User: I'm looking at a nanobody against a Secretion system C-terminal sorting domain-containing protein from Chryseobacterium. The target sequence may be only one domain of it.
Target: MNTVNQTDILIYPNPVKSILNVKNVSKKAKYTIYSAAGQVISSGVILNNKIDVSRLINGLYVIDIDDVQGTAQRKFIKE
Starting nanobody: QVQLAETGGGLVQPGGARTLSCAASESISSFLLMGWYRQAPGKPRELVAEIFLGGFPMYGDSLKGRFTISRDNAANTVNLQMNNLAPEDTALYYCNAIRREGGDVRQYWGQGTQVTVSS
Numbering is sequential along each chain. How does the starting design sit?

Advisor: It lies across two strands and a loop of the target. Leu32, Leu33 and Phe52 of the binder cover a mostly nonpolar patch around the target's Ala36, Gly59, Leu60 and Val62. Beside it, Glu50 forms a salt bridge with the target's Lys75, and Gly54 pairs backbone to backbone with Ala36. Phe56 and Met58 rest on Gln73, with Met58 also reaching Arg74. From the third loop, Arg100 and Gly103 hydrogen-bond to the target's Asn58, while Val105 packs on Asn58, Gly59 and Ile77. All of this is computed: the structures and every change in binding are predictions, not measurements.

User: Take isoleucine in place of Pro57, in the second loop. What does that mutation do to the strength of the complex?

Advisor: It strengthens it, by prediction, so this variant becomes the reference. Neither Pro57 nor Ile57 has a steady contact with the target. The visible change is next door, where Phe56 and Met58 both gain packing on the target's Val62. The benefit may therefore be indirect, through those nonpolar neighbours.

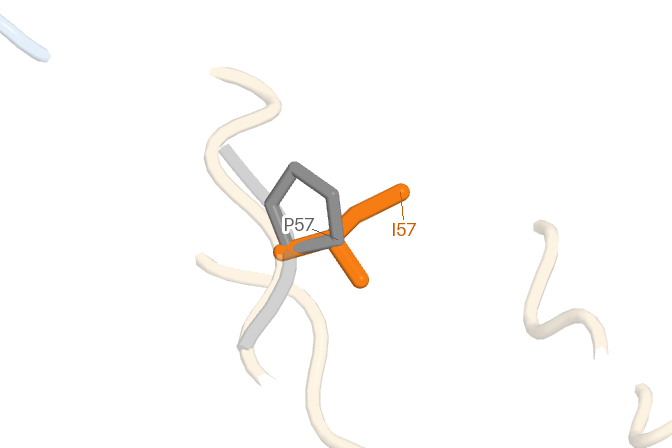
Isoleucine (orange) in place of Pro57 (gray), with no target residue, which would be blue, close enough to be drawn. Only one of the repeated predictions is pictured each time, with dashes for its possible hydrogen bonds; the text counts only contacts that most of the models share.

User: Next, valine in place of Leu32 together with tryptophan in place of Gly54. Is the pair an upgrade?

Advisor: No, a large downgrade is predicted, and the reference stays. Val32 still packs on the target's Ala36 but loses Leu60. Trp54 packs on Ala36, Ala37 and Gly38, yet the backbone pairing that Gly54 made with Ala36 is gone. Phe52 also loses Ala36 and Lys75. Trp54's bulk may be what disturbs this edge, though the pair can't separate the two mutations.

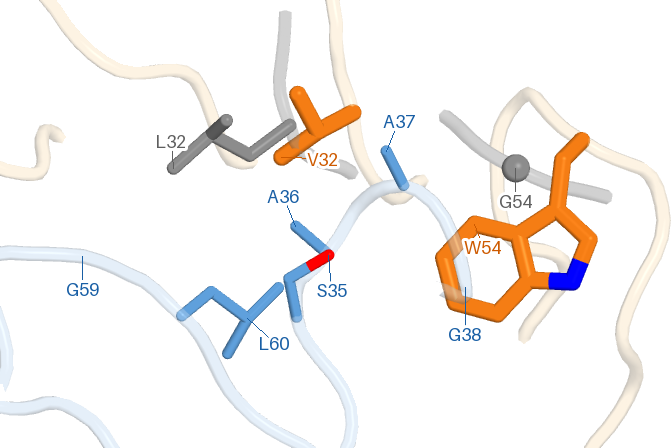
Valine in place of Leu32 and tryptophan in place of Gly54, near the target's Ala36, Ala37, Gly38 and Leu60.

User: In the third loop, does leucine in place of Arg100 with arginine in place of Gly103 help or hurt?

Advisor: It helps, according to the prediction, and this variant is the new reference. Arg100's side chain had hydrogen-bonded to the backbone of the target's Asn58; Leu100 packs on that residue instead. Residue 103 keeps its own backbone hydrogen bond to Asn58. Leu33 also regains packing on Lys75. Trading a charged side chain for a nonpolar one may suit this spot, but the mutations came together.

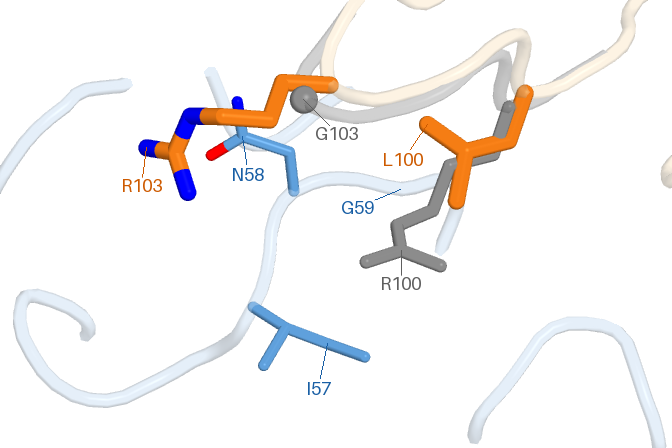
Leucine in place of Arg100 and arginine in place of Gly103, beside the target's Asn58 and Gly59.

User: Compare the variant with isoleucine in place of Leu33 and tryptophan in place of Phe52 with the reference: which binds the target more tightly?

Advisor: The reference does, by a wide predicted margin. In it, Leu33 packs on the target's Leu60 and Lys75, and Phe52 spans Ala36, Leu60, Val62 and Lys75. For the variant, the prediction settles on no reliable placement, so there are no new contacts to read. Tryptophan is larger than phenylalanine and may not fit that central place, but isoleucine's share is unknown.

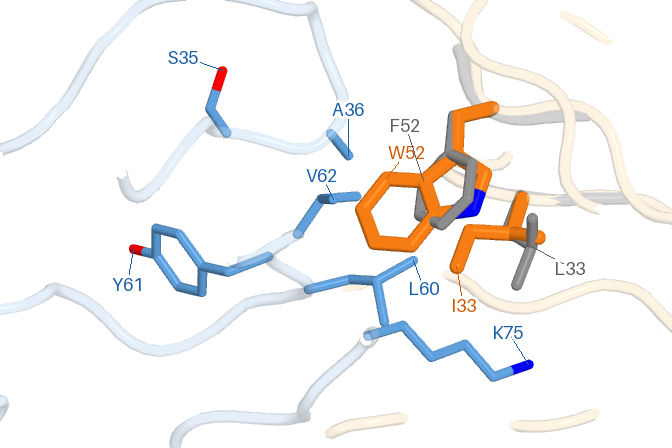
Isoleucine in place of Leu33 and tryptophan in place of Phe52, laid onto the reference's pose near the target's Ala36, Leu60, Val62 and Lys75.

User: Would glutamine in place of Leu33, plus isoleucine in place of Leu100, help or hurt the interaction with the target?

Advisor: Hurt: the variant is predicted to bind less well, and the reference stands. Gln33 still packs on the target's Leu60 and adds a hydrogen bond to Lys75, but the binder's Tyr37 gives up its own bond to that lysine. Ile100 packs on Gly59 rather than Asn58. Phe56 swaps Gln73 for Tyr34. With gains and losses this mixed, the contacts don't explain the result.

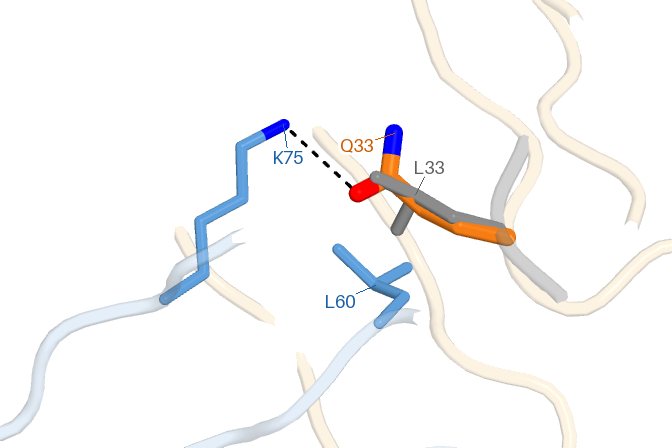
Glutamine in place of Leu33, facing the target's Leu60 and Lys75.

User: What do serine in place of Leu33 and methionine in place of Phe56 do to the strength of the complex?

Advisor: They strengthen it, the prediction says, and the variant takes over as the reference. Ser33 keeps only a marginal touch on the target's Leu60. Met56 leaves Gln73 but holds Val62 and adds Tyr34 and Ala36. Nearby, Leu53 gains a backbone pairing with Ala36. The extra nonpolar packing by Met56 may outweigh what position 33 gives up, though neither mutation was tried alone.

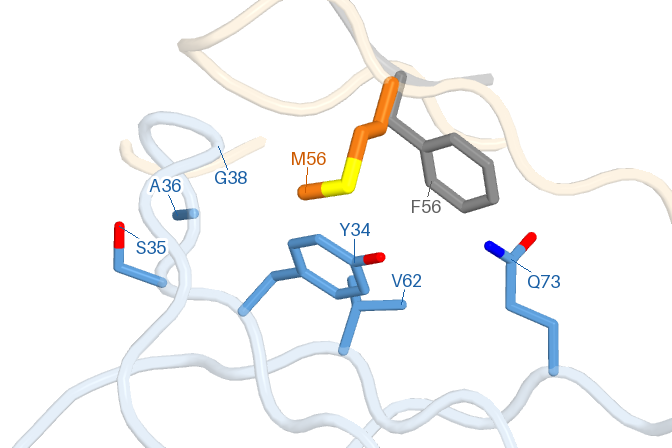
Methionine in place of Phe56, near the target's Tyr34, Ala36, Val62 and Gln73.

User: Is valine in place of Leu32 with phenylalanine in place of Glu50 an upgrade?

Advisor: No, it's a steep downgrade in the prediction, so the reference is unchanged. The whole binder settles differently. Val32 leaves the patch of Ala36, Gly59 and Leu60 for slight contact with the target's Tyr34 and Asp64. Phe50 packs on Tyr34 and Gly38, whereas Glu50 had paired with Lys75. Losing the negative charge that answers this lysine is a likely factor, but not an isolated one.

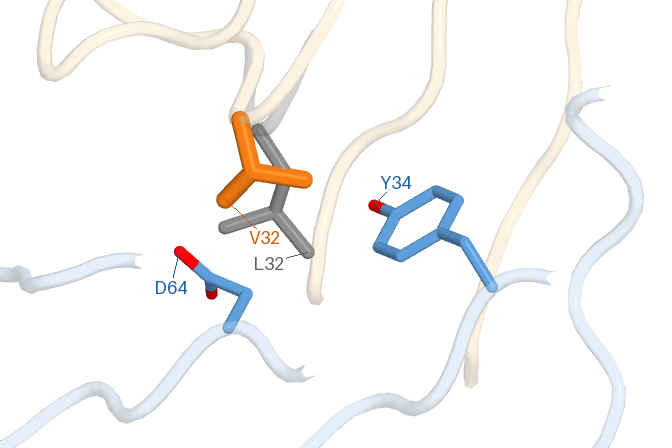
Valine in place of Leu32 near the target's Tyr34 and Asp64, with the earlier binder laid onto the new pose.

User: Does glycine in place of Arg103, alongside tyrosine in place of Arg106, help or hurt?

Advisor: Neither; the predicted binding is about the same, and the reference is kept. Gly103 makes the same backbone hydrogen bond to the target's Asn58 that Arg103 did. Residue 106 has no steady target contact before or after. The side chains at both places probably matter little here.

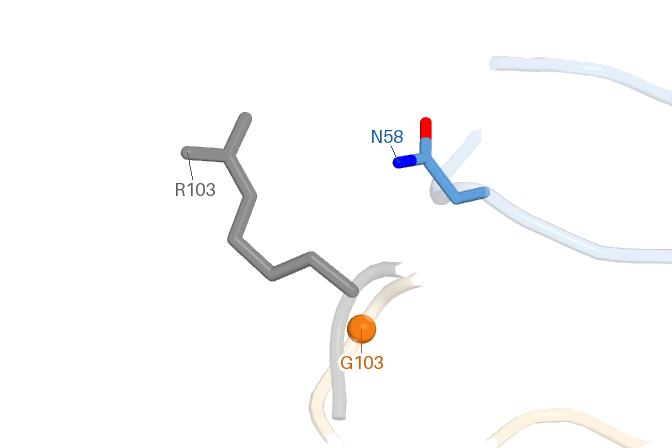
Glycine in place of Arg103, beside the target's Asn58.

User: Compare the variant carrying glutamate in place of Leu100 and tyrosine in place of Val105 with the reference: which is tighter?

Advisor: The reference, and the predicted gap is large. Glu100 loses the packing on the target's Asn58. Tyr105 keeps Gly59 and Ile77 and even adds a side-chain hydrogen bond to Gly59's backbone. Elsewhere, Leu32 loses Ala36 and Gly59, and Leu53 loses its pairing with Ala36, while the binder's Asp61 picks up the target's Gln6 and Thr7. A charged side chain may suit position 100 poorly, but the pair leaves that open.

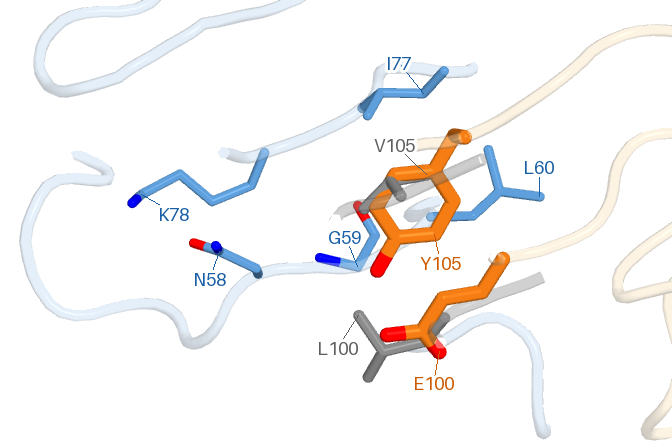
Glutamate in place of Leu100 and tyrosine in place of Val105, near the target's Asn58, Gly59 and Ile77.

User: Would lysine in place of Leu32 and tyrosine in place of Phe52 help or hurt the interaction?

Advisor: Hurt, and badly, in the prediction; the reference remains. Leu32 and Phe52 together cover the target's Ala36, Gly59, Leu60, Val62 and Lys75. With both replaced, no trustworthy placement emerges. Lysine brings a charge to a largely nonpolar patch, which may be part of the trouble.

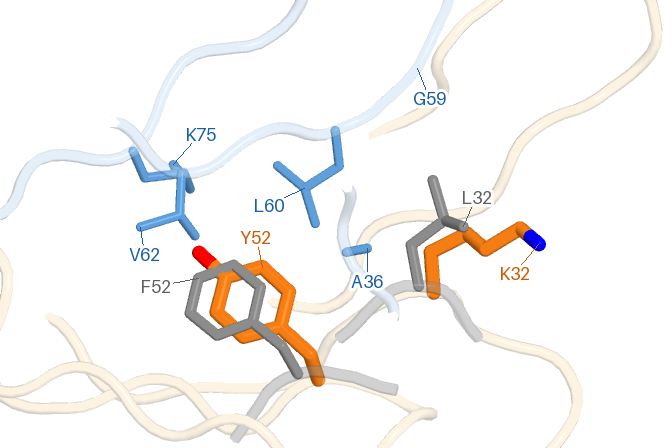
Lysine in place of Leu32 and tyrosine in place of Phe52, near the target's Ala36, Leu60, Val62 and Lys75.

User: What happens to the strength of the complex with arginine in place of Glu50 and threonine in place of Gly54?

Advisor: It's weakened greatly, by prediction, and the reference holds. Glu50 had its salt bridge to the target's Lys75, and Gly54 its backbone pairing with Ala36; the variant has no dependable pose in which to look for either. Arg50 would set positive charge against positive Lys75, a plausible cause, though threonine may contribute too.

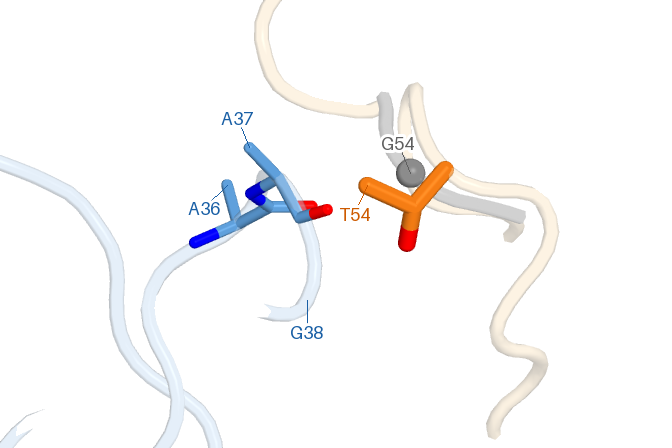
Threonine in place of Gly54, laid onto the reference's pose near the target's Ala36, Ala37 and Gly38.

User: And histidine in place of Gly54, on its own. Is that an upgrade?

Advisor: No, a severe downgrade is predicted, and the reference stays. His54 packs on the target's Ala37, but the backbone pairing with Ala36 disappears, as does the one from neighbouring Leu53. Leu32 loses Gly59 and Phe52 loses Lys75. As the only mutation, histidine carries the blame; its size, where glycine has no side chain, is the likely reason.

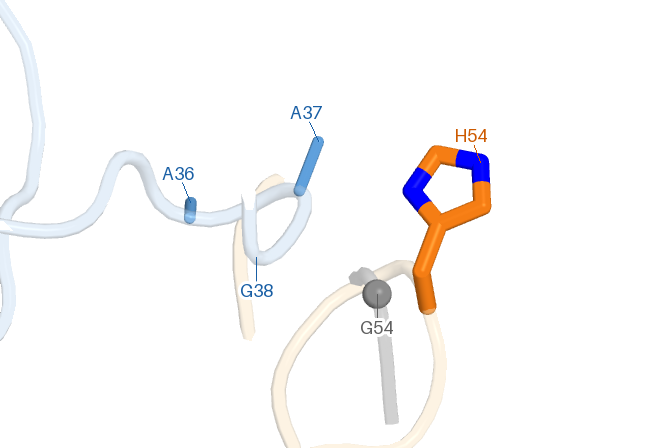
Histidine in place of Gly54, near the target's Ala36, Ala37 and Gly38.

User: Does serine in place of Gly54, with tyrosine in place of Met58, help or hurt?

Advisor: It hurts, with a large predicted loss, so the reference is unchanged. Ser54 keeps the backbone pairing with the target's Ala36 and adds packing on Ala37, but Leu53's pairing is lost and Met56 drops Ala36. Met58 had covered Val62, Gln73, Arg74 and Lys75; Tyr58 only grazes Gln73 and Arg74. That lost coverage may weigh heavily, though the two mutations can't be told apart.

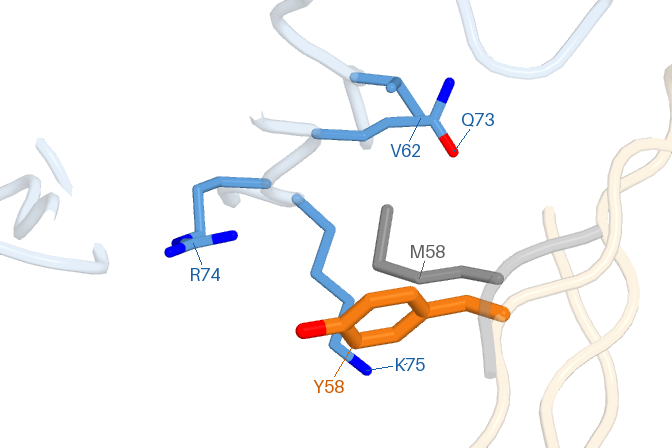
Tyrosine in place of Met58, near the target's Val62, Gln73, Arg74 and Lys75.

User: Compare valine in place of Arg103, alone, with the reference: which variant binds more tightly?

Advisor: Neither; they look equivalent in the prediction, and the reference is retained. Val103 makes the same backbone hydrogen bond to the target's Asn58. Since that bond doesn't use the side chain, its identity probably counts for little.

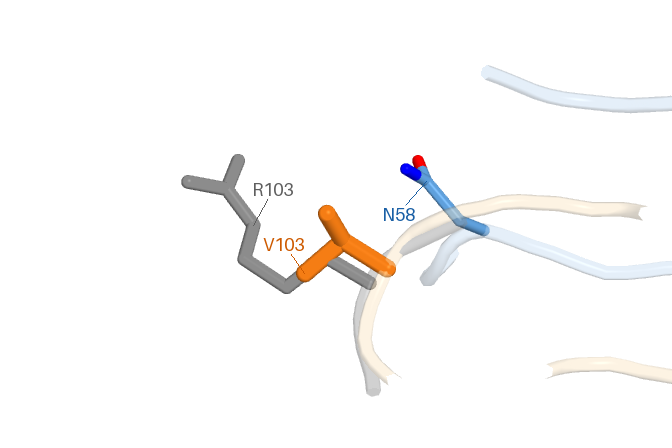
Valine in place of Arg103, beside the target's Asn58.

User: Would phenylalanine in place of Leu100, as a single mutation, help or hurt the interaction with the target?

Advisor: Hurt; predicted binding is weaker, and the reference stays. Phe100 keeps Asn58 and adds Gly59, while Met56 gains Gly38 and Gln107 gains Ile77. Against that, Leu32 loses its packing on Gly59. The larger ring may crowd Leu32 there, but the contacts alone would not have foretold a loss.

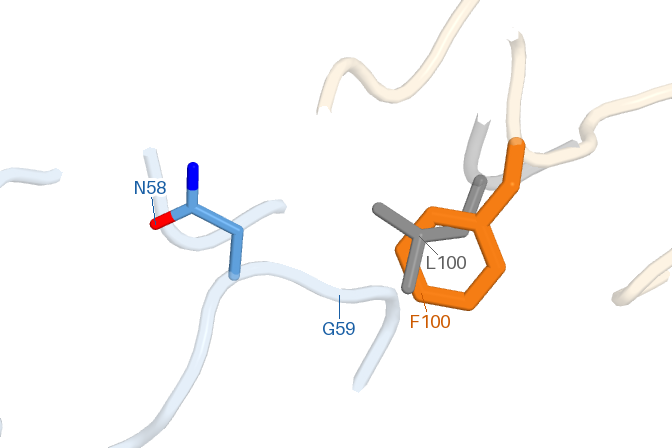
Phenylalanine in place of Leu100, near the target's Asn58 and Gly59.

User: What do aspartate in place of Leu32 and glutamate in place of Leu100 do to the strength of the complex?

Advisor: They weaken it, by prediction, leaving the reference in place. Asp32 has only faint contact with the target's Ala36 and Leu60, and Glu100 packs on Gly59 instead of Asn58. The binder's Asp61 gains a salt bridge to Arg74, but Leu53 loses its pairing with Ala36. A charge at position 32 probably sits poorly against nonpolar neighbours.

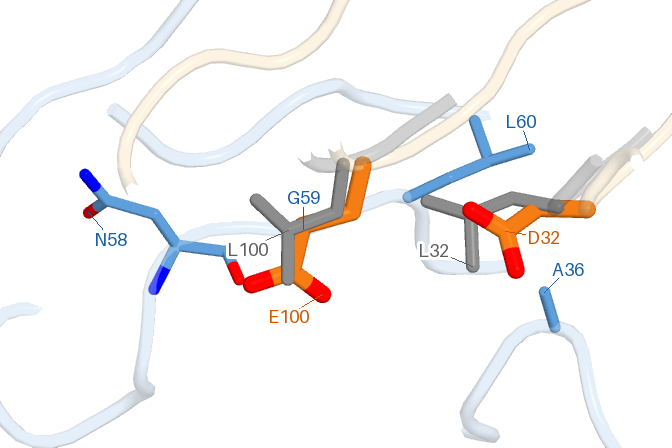
Aspartate in place of Leu32 and glutamate in place of Leu100, near the target's Ala36, Asn58, Gly59 and Leu60.

User: Is histidine in place of Gly54 combined with tyrosine in place of Met58 an upgrade?

Advisor: No, a marked downgrade is predicted, and the reference stands. His54 again packs on the target's Ala37 without the backbone pairing to Ala36. Tyr58 keeps Gln73 and Arg74, and its side chain hydrogen-bonds to Gln73's backbone, but Val62 and Lys75 are lost. Histidine alone was already very damaging, so tyrosine's own effect remains unclear.

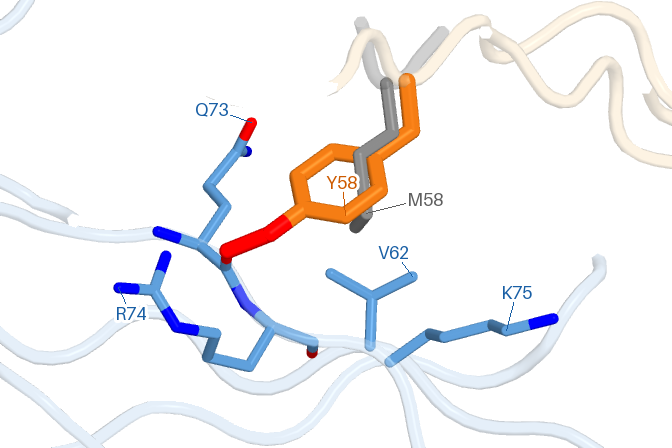
Tyrosine in place of Met58, near the target's Val62, Gln73, Arg74 and Lys75.

User: Does phenylalanine in place of Leu32, with tyrosine in place of Leu100, help or hurt?

Advisor: It hurts, with a large predicted loss; the reference is kept. Leu32 had packed on the target's Ala36, Gly59 and Leu60, and Leu100 on Asn58. The variant yields no pose worth trusting. Two larger aromatic side chains may be too bulky here, but which matters more is unknown.

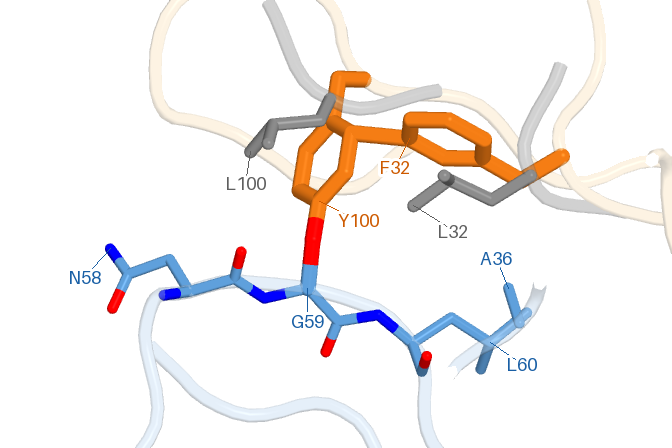
Phenylalanine in place of Leu32 and tyrosine in place of Leu100, near the target's Ala36, Asn58, Gly59 and Leu60.

User: So which design is best overall?

Advisor: The one with Ser33, Met56, Ile57, Leu100 and Arg103. It is predicted to bind far better than the starting design, though whether it really binds is unknown.
Best design: QVQLAETGGGLVQPGGARTLSCAASESISSFLSMGWYRQAPGKPRELVAEIFLGGMIMYGDSLKGRFTISRDNAANTVNLQMNNLAPEDTALYYCNAIRLEGRDVRQYWGQGTQVTVSS

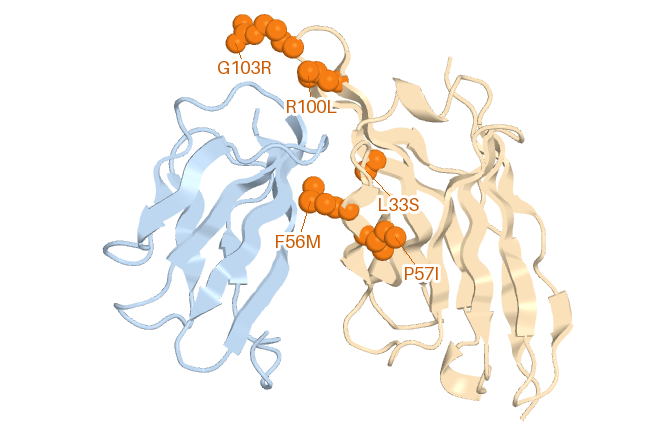
The whole complex, target pale blue and binder pale orange, with the side chains that differ from the start as orange spheres.

User: What does this target want from a binder?

Advisor: The predictions favor a nonpolar centre, with Leu32 and Phe52 over the target's Ala36, Leu60 and neighbours. Every replacement tried at either place lost, though always in a pair. They favor a negative charge facing Lys75, as Glu50 provides; phenylalanine and arginine there both belonged to losing pairs.

Position 54 favors glycine, beside Ala36. Histidine alone was very damaging, and tryptophan, threonine and serine lost in pairs. At position 100, leucine against Asn58 looks best: phenylalanine alone was worse, and isoleucine, glutamate and tyrosine lost in company. Met56 and Met58 supply flanking nonpolar contacts, but Met56 arrived with Ser33, and tyrosine at 58 was never tested alone. Val105 packs on Gly59 and Ile77; its one replacement, tyrosine, also lost in a pair.

Position 103 needs only its backbone bond to Asn58, so its side chain is fairly free. Ile57 helps without touching the target. Above all, the predictions favor avoiding bulk at 54, charge at 32, and positive charge opposite Lys75, with the last two resting on paired mutations.